Interviewer: A lone arginine sits among the hydrophobic strand residues of this site, on a DUF3006 domain-containing protein from Marinilactibacillus. The binder is an antibody Fv, numbered sequentially along each chain.

Target: MKVVFESLENNLAKLVPDSKSDEIIVRKEMLPKGCKIGDVLEIEQSDKDAEVSVKILRSETKKRFQANKEKRQRLLKRKH

Starting design: VH: QVQLQQSDAELVKPGASVKISCKASGYNTIYMDFHWVKQKPEQGLEWIGYIYLYNGNTKYNEKFKGKATLTADKSSSTAYMQLNSLTSEDSAVYFCKMDSIQYWGQGTTLTVSS VL: DIVMTQSQKFMSTSLGNRVSVTCKASQNVGDELAWFQQKPGQSPKTLIYSATNRFSGVPDRFTGSGSGTDFTLTINNVQSEDLAEYFCQQSYSLPLTFGGGTKLEIK

This is the structural model for those sequences.
């Protein structure tokens, strides 16, 4: 499941799913090292161990940043 | 913000069992530990144990093994504590809390009448 | 089990004063120490986590200090709403254990 790391308060991280699902809270320690607010994360569930892991999606984070930059540039070009 | 809503106060006879609930709302708390704490007016606070909502894994204070049983329903974000073979020593306020340091429920008063 | 000792069971003070509530652990708990406030008839409320960090919404007149075995909750400029019992709790090892509490009265 893909989520965005939205905020950190009282050692709790708020994660926003791409779907209409409820916002998820997790302990900061559950997040991978080097994780920053704004990062896109993947929550993976292991059926074998019934464990949960969270990984940073570096390519997805860069992809979203670049798409927003390009959209702003296109809007600026449309002004006459 | 997370809110923890516990079930209503209970008045029971010795030897009975009760099941206290703790429902989380506001956020999806499936990946959080839910803790249970006993408070008697003049004996302070005692940690009973916790349950990890996602997979149902539990840890108990040895003092409460056999007395308390922790279960959860992750689809409803609800933790449960069952107390068995009740005696007057079990009369107390019982709290759930999210994580070891976070939000507390409002408490559930259990009275075991002798 | 780690024993948490609050040697002061009762404290009395006047509005505007500074008070310090102490807590001692029977062994080193690092900074894994929280402070809770419980007003009469209410559930506990988190004031401080990780020994020194204020929980969101807690006034800055509440400060936590210490590490290892000796911890202090300081309340500056005591207000009438600070009438409560204060507990420390360690989260370094299971079972989690609480101090016996300190009841603050305001003259």
């Amino acid at each position: 499941m893909k989520v965005v790391f939205e905020s950190l308060e009282n050692n709790l991280a708020k994660l926003v799913p791409d779907s209409k699902s409820d916002e998820i809270i997790v302990r900061k320690e559950m997040l991978p090292k080097g994780c920053k607010i704004g990062d896109v994360l993947e929550i993976e569930q292991s059926d074998k161990d019934a464990e949960v892991s969270v990984k940073i999606l570096r390519s997805e984070t860069k992809k979203r940043f670049q798409a927003n930059k390009e959209k702003r540039q296109r809007l600026l070009k449309r002004k006459h | 913000q997370v809110q923890l809503q516990q079930s209503d106060a209970e008045l029971v006879k010795p030897g009975a069992s009760v099941k206290i609930s703790c429902k989380a709302s506001g956020y999806n708390t499936i990946y959080m530990d839910f803790h249970w704490v006993k408070q008697k007016p003049e004996q302070g606070l005692e940690w009973i144990g916790y349950i990890y909502l996602y997979n149902g894994n539990t840890k108990y204070n040895e003092k409460f093994k056999g007395k308390a049983t922790l279960t959860a329903d992750k689809s409803s974000s609800t933790a449960y504590m069952q107390l068995n073979s009740l005696t007057s020593e079990d009369s107390a306020v019982y709290f759930c809390k999210m994580d070891s340091i976070q939000y507390w429920g409002q408490g559930t008063t259990l009275t075991v009448s002798s | 089990d780690i024993v948490m000792t609050q040697s002061q069971k009762f404290m009395s003070t006047s509005l505007g004063n500074r008070v310090s509530v102490t807590c001692k652990a029977s062994q080193n708990v690092g900074d894994e120490l929280a402070w809770f406030q419980q007003k009469p008839g209410q559930s506990p409320k988190t004031l401080i986590y990780s020994a020194t960090n204020r929980f969101s919404g807690v006034p800055d007149r509440f400060t936590g200090s210490g590490s290892g075995t000796d911890f202090t909750l300081t309340i500056n400029n005591v207000q009438s709403e600070d009438l409560a019992e204060y507990f420390c709790q360690q989260s370094y090892s299971l079972p989690l254990t609480f101090g016996g509490g300190t009841k603050l009265e305001i003259k």

How do they meet?

Designer: Heavy-chain CDR-H1 runs along the target strand from I24 to that arginine, R27, while the light chain meets the target's N10 loop. These structures and every effect on binding are computed predictions, not measurements.

Interviewer: What does light-chain Y49->N do?

Designer: It is predicted to be severely damaging. This framework tyrosine rests against target N10, and with asparagine no reliable pose emerges. The small amide probably cannot replace the ring's broad surface.

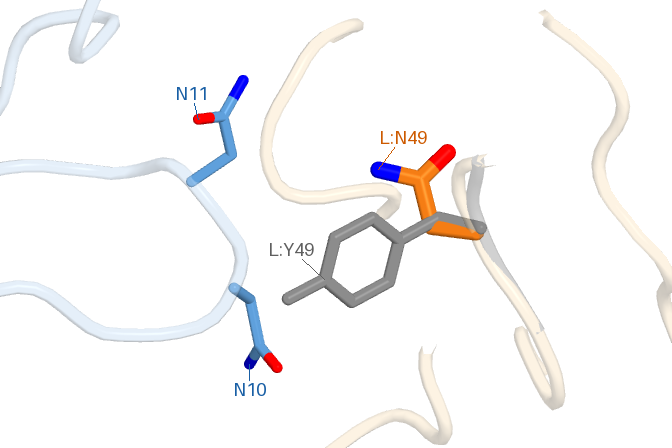
Light-chain Y49->N overlaid on the parent pose near target N10 and N11, with the old side chain gray, the new one orange and target residues blue. Throughout, dashed lines are the polar contacts of just the one model drawn; the description keeps to bonds found in a majority of the models.

Interviewer: And heavy-chain Y54->T with Y103->F?

Designer: The pair comes out behind in the prediction. In the parent, Y54 lies against target Q45 and V52, and Y103 against L12. The variant has no dependable pose, so either the lost ring or the lost hydroxyl could be responsible.

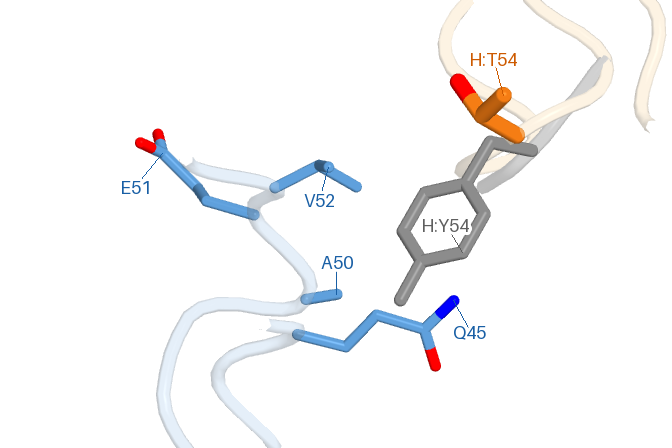
Heavy-chain Y54->T overlaid on the parent pose near target Q45 and V52.

Interviewer: How about heavy-chain Y27->F with M32->K?

Designer: That variant is predicted to bind far more weakly, and its placement is uncertain. Y27 normally covers target K14, E23 and I25, while M32 nestles among L12, I25, V26 and R27. Lysine would bring positive charge into greasy surroundings beside an arginine, though neither replacement is isolated.

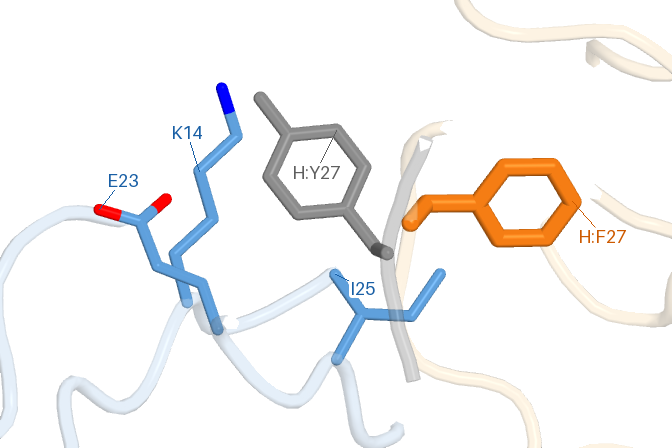
Heavy-chain Y27->F overlaid on the parent pose near target K14, E23 and I25.

Interviewer: What happens with heavy-chain D99->K?

Designer: It falls far behind in the prediction. This CDR-H3 aspartate forms a salt bridge with target R27. Lysine presumably turns attraction into repulsion, and no convincing complex results.

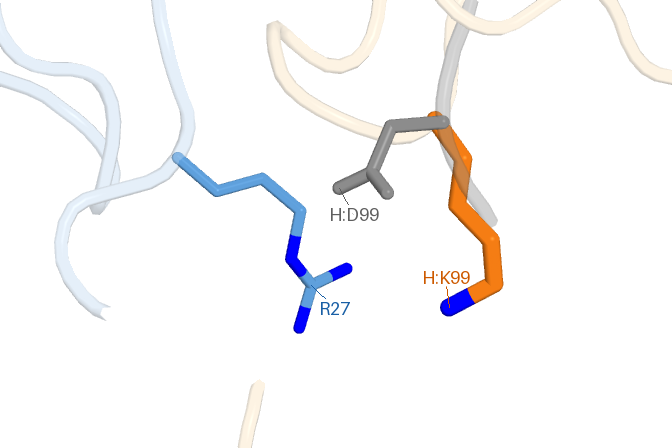
Heavy-chain D99->K overlaid on the parent pose near target R27.

Interviewer: Heavy-chain N28->Q with S100->Y?

Designer: Together they are predicted to be very damaging. N28 pairs its backbone with target E23 and I25 and leans on I24, whereas S100 makes no lasting contact. Added bulk at either position might interfere, but the pose is too uncertain to say.

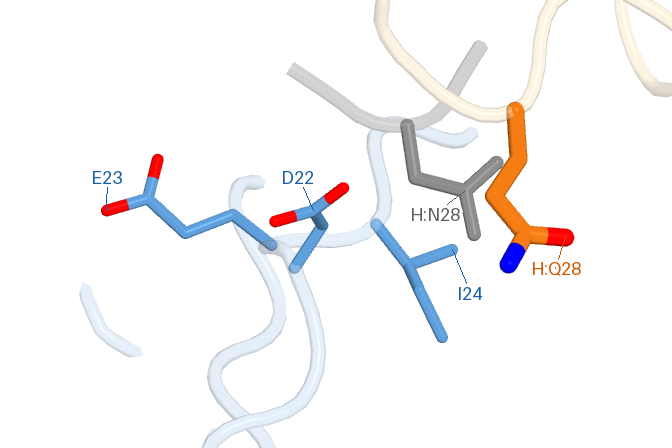
Heavy-chain N28->Q near target D22, E23 and I24.

Interviewer: Heavy-chain N55->S with I101->V?

Designer: This variant is predicted to bind more tightly and becomes the parent sequence. Position 55 in CDR-H2 only grazes target A50, and position 101 in CDR-H3 has no stable contact, before or after. The contacts explain neither the gain nor which replacement supplies it.

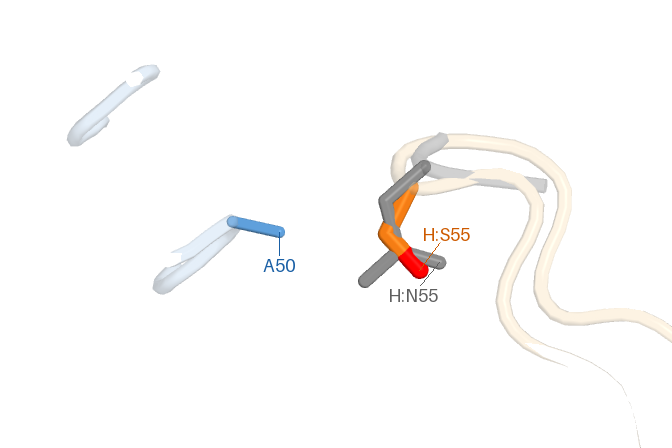
Heavy-chain N55->S near target A50.

Interviewer: What about heavy-chain Y31->W?

Designer: It comes out far behind in the prediction. This CDR-H1 tyrosine fits against target I24, V26, M30, I43 and V52 and hydrogen-bonds to Q45. Tryptophan keeps the hydrophobic contacts but loses that bond, the pose shifts, and heavy-chain Y27 leaves target K14. The larger ring seems to fit only by displacing the antibody.

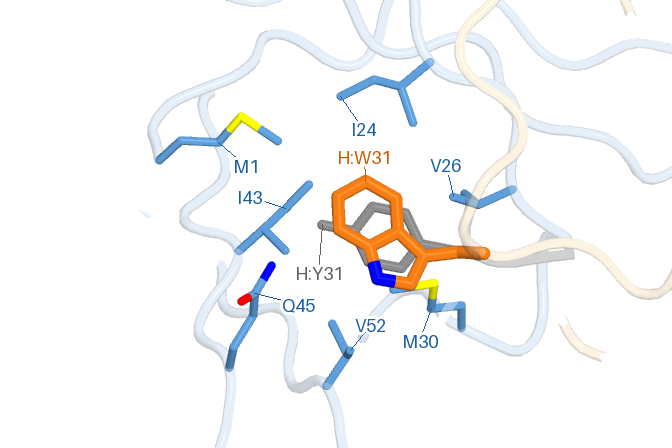
Heavy-chain Y31->W among target I24, V26, M30, I43, Q45 and V52.

Interviewer: How does light-chain Y49->L fare?

Designer: It is predicted to bind much more weakly. Leucine still touches target N10, but light-chain S56 loses a hydrogen bond to that residue. Considering asparagine too, I infer that tyrosine's shape helps hold this loop in position.

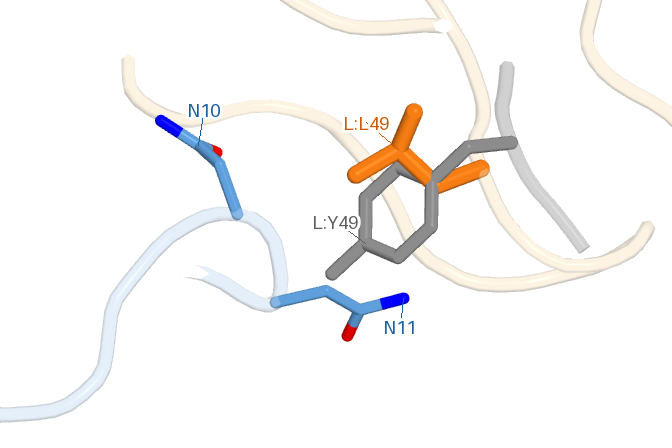
Light-chain Y49->L near target N10 and N11.

Interviewer: And heavy-chain S55->N with light-chain S56->D?

Designer: The combination is predicted to be highly damaging. Serine 56 in CDR-L2 hydrogen-bonds to target E9 and N10. Aspartate keeps the backbone bond to N10 but loses the others and puts negative charge beside E9. The restored heavy-chain asparagine bonds to target A50's backbone, and light-chain Y49 gains contact with N11. Repulsion is a plausible cause, although the reversion may contribute.

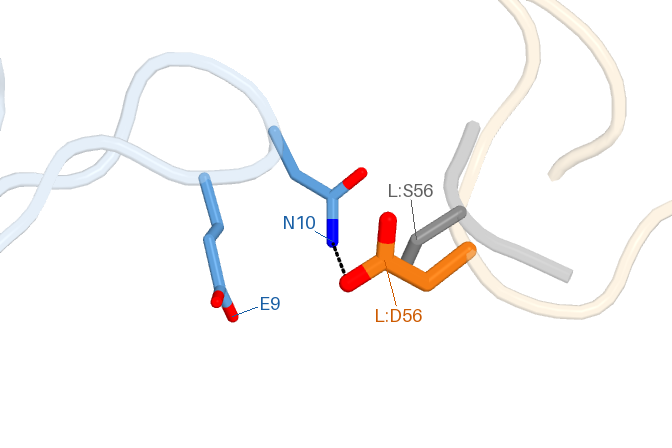
Light-chain S56->D near target E9 and N10.

Interviewer: Heavy-chain Q102->F?

Designer: It is predicted to be tolerated, with little change, so the parent sequence stays. This CDR-H3 glutamine hydrogen-bonds to the backbone of target N10 and touches L12. Phenylalanine gives up the bond but lies against both residues, apparently an even trade.

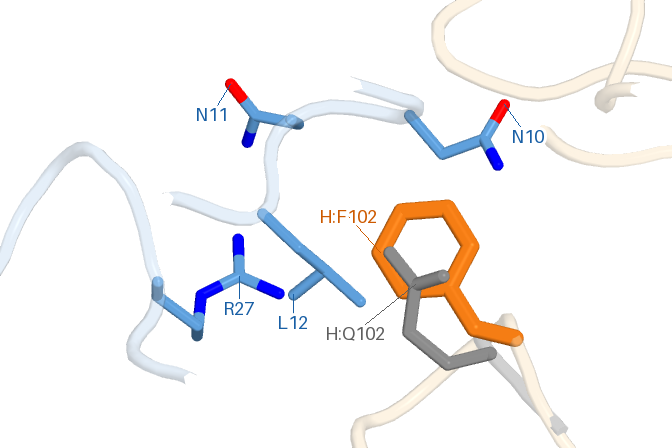
Heavy-chain Q102->F near target N10 and L12.

Interviewer: Heavy-chain Y27->T with D33->F?

Designer: They land far behind in the prediction, without a trustworthy pose. Threonine probably cannot span target K14, E23 and I25 as tyrosine does, while phenylalanine replaces an acid at the fringe of R27. Either could matter.

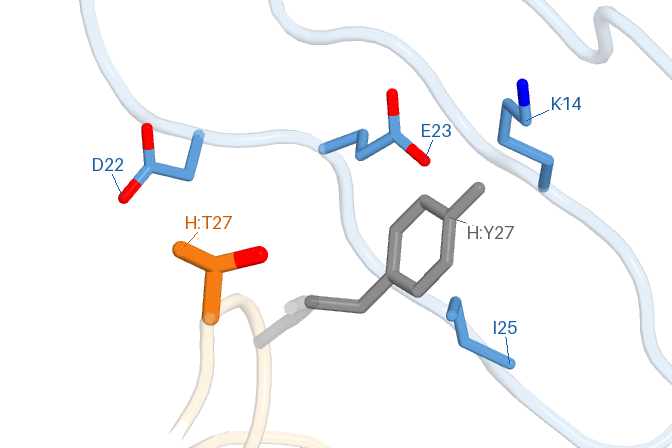
Heavy-chain Y27->T near target K14, E23 and I25.

Interviewer: What does heavy-chain Q102->L do?

Designer: It is predicted to be advantageous and joins the parent sequence. Leucine drops the bond to target N10 and keeps the contact with L12, which heavy-chain Y103 now touches again. Heavy-chain D99 loses some packing against R27 but retains its salt bridge. A compact hydrophobic side chain may suit L12 better than an amide or a bulky ring.

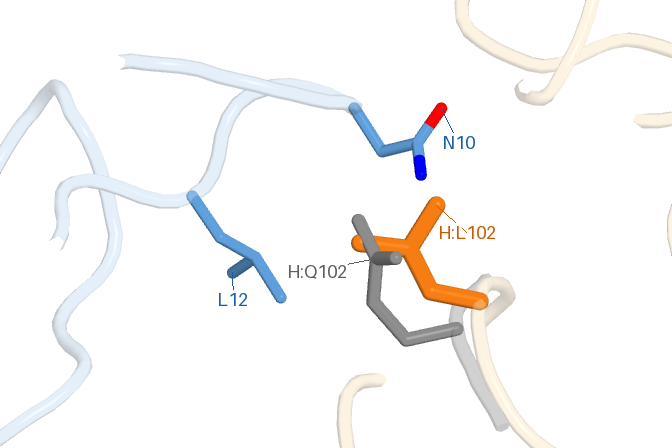
Heavy-chain Q102->L near target N10 and L12.

Interviewer: And heavy-chain Y31->L?

Designer: The variant is predicted to bind far more weakly. Leucine reaches target V26 and V52 but misses I24, M30, I43 and Q45. Heavy-chain M32 also loses target R27, while N28 picks up D22. Hydrophobicity without tyrosine's reach appears insufficient.

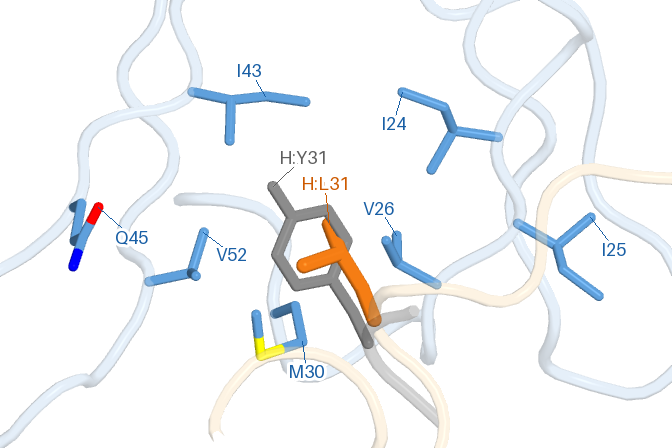
Heavy-chain Y31->L among target I24, V26, M30, I43, Q45 and V52.

Interviewer: Heavy-chain Y27->E with N28->I?

Designer: This pair is predicted to be severely damaging, and no clear pose forms. Glutamate removes the ring from target I25 and brings an acid near E23. Branched isoleucine might disturb the neighbouring backbone pairing. Their effects cannot be separated.

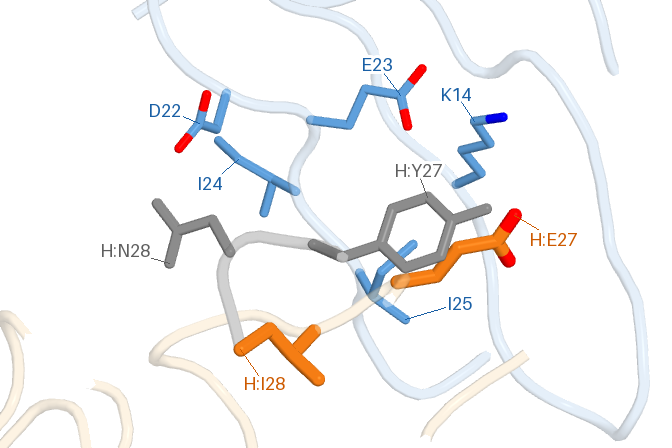
Heavy-chain Y27->E and N28->I near target K14, E23, I24 and I25.

Interviewer: How about heavy-chain D33->E?

Designer: It comes out about level in the prediction and is not carried forward. In the current parent, D33 forms a salt bridge with target R27, while glutamate makes no persistent contact. That bridge seems dispensable, perhaps because heavy-chain D99 also pairs with the arginine.

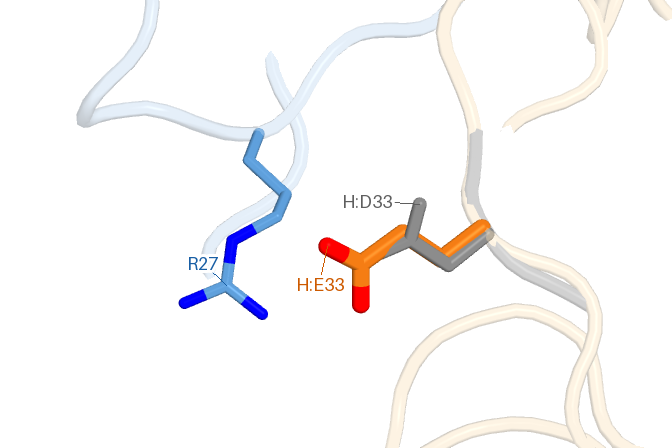
Heavy-chain D33->E near target R27.

Interviewer: Heavy-chain Y31->V?

Designer: It comes out far behind in the prediction, with no credible pose. Valine is probably too short to fill the target's hydrophobic patch, and it cannot hydrogen-bond to Q45. Tryptophan and leucine also forfeit that bond, so both size and the hydroxyl may matter.

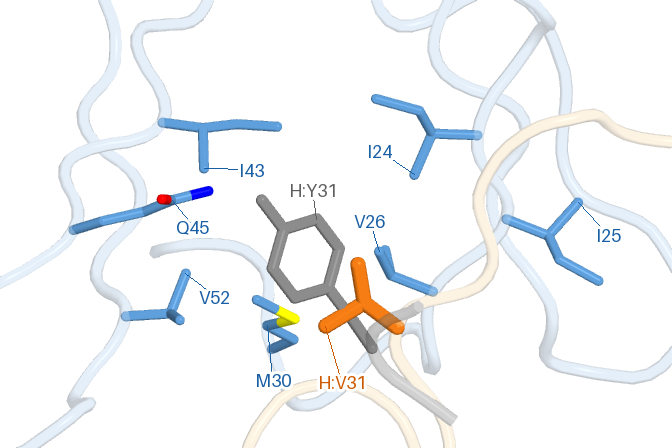
Heavy-chain Y31->V overlaid on the parent pose near target I24, V26, M30, I43, Q45 and V52.

Interviewer: What about heavy-chain N28->E with D99->N?

Designer: Much weaker binding is predicted, and the pose is unresolved. Glutamate puts the backbone-pairing position's side chain, now charged, near target D22 and E23. Asparagine removes the charge behind D99's salt bridge to R27. Both are plausible liabilities.

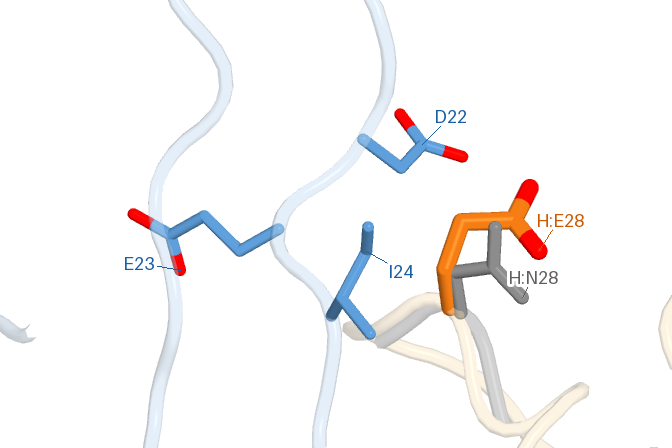
Heavy-chain N28->E near target D22, E23 and I24.

Interviewer: And heavy-chain D33->S with D99->N?

Designer: They are predicted to be very damaging, again without a settled pose. Both acids that pair with target R27 become neutral, likely leaving its charge unmatched. The share due to each is unknown.

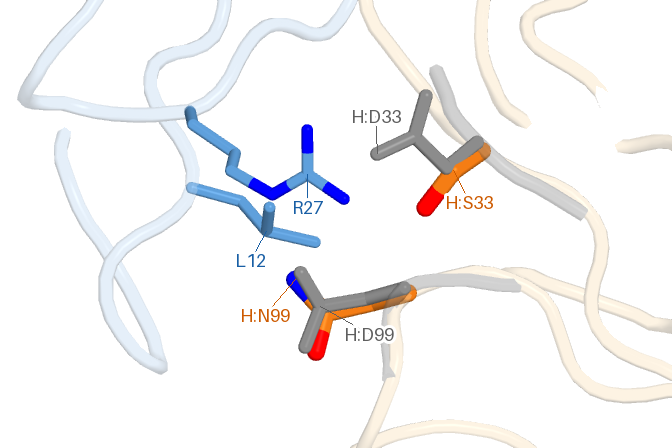
Heavy-chain D33->S and D99->N overlaid on the parent pose near target L12 and R27.

Interviewer: Which design is best overall?

Designer: The one carrying heavy-chain N55->S, I101->V and Q102->L. It comes out far ahead of the start in the prediction, with a moderately confident interface.

Final design: VH: QVQLQQSDAELVKPGASVKISCKASGYNTIYMDFHWVKQKPEQGLEWIGYIYLYSGNTKYNEKFKGKATLTADKSSSTAYMQLNSLTSEDSAVYFCKMDSVLYWGQGTTLTVSS VL: DIVMTQSQKFMSTSLGNRVSVTCKASQNVGDELAWFQQKPGQSPKTLIYSATNRFSGVPDRFTGSGSGTDFTLTINNVQSEDLAEYFCQQSYSLPLTFGGGTKLEIK

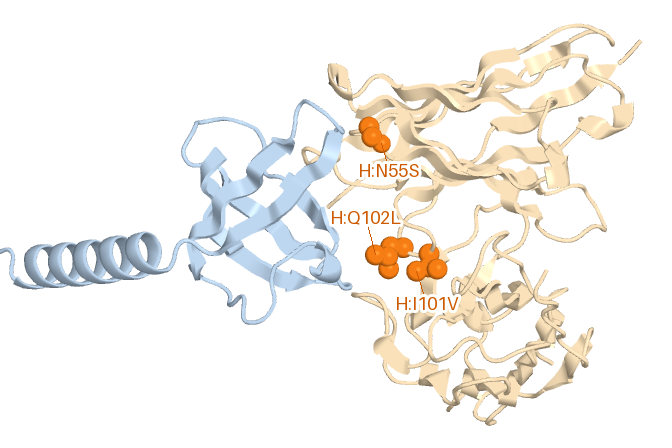
The whole final complex, with the target pale blue, the binder pale orange and side chains that differ from the start as orange spheres.

Interviewer: What does this target want from a binder?

Designer: The predictions favor tyrosine at heavy-chain 31, filling the target's hydrophobic patch and bonding to Q45, and an acid at heavy-chain 99 facing R27. Leucine at heavy-chain 102 suits target L12, and tyrosine at light-chain 49 suits N10.

Evidence from paired replacements is less direct, but supports keeping heavy-chain Y27, N28 and M32 along the target strand, Y54 beside target V52, Y103 beside L12, and light-chain S56 bonding to E9 and N10. Heavy-chain S55 and V101 are favored as a pair, and heavy-chain 33 accepts either acid.

The predictions argue against resizing heavy-chain Y31, shrinking light-chain Y49, or stripping away the negative charge facing target R27. They also disfavor positive charge beside that arginine and, more tentatively, acids near target E9, D22 or E23.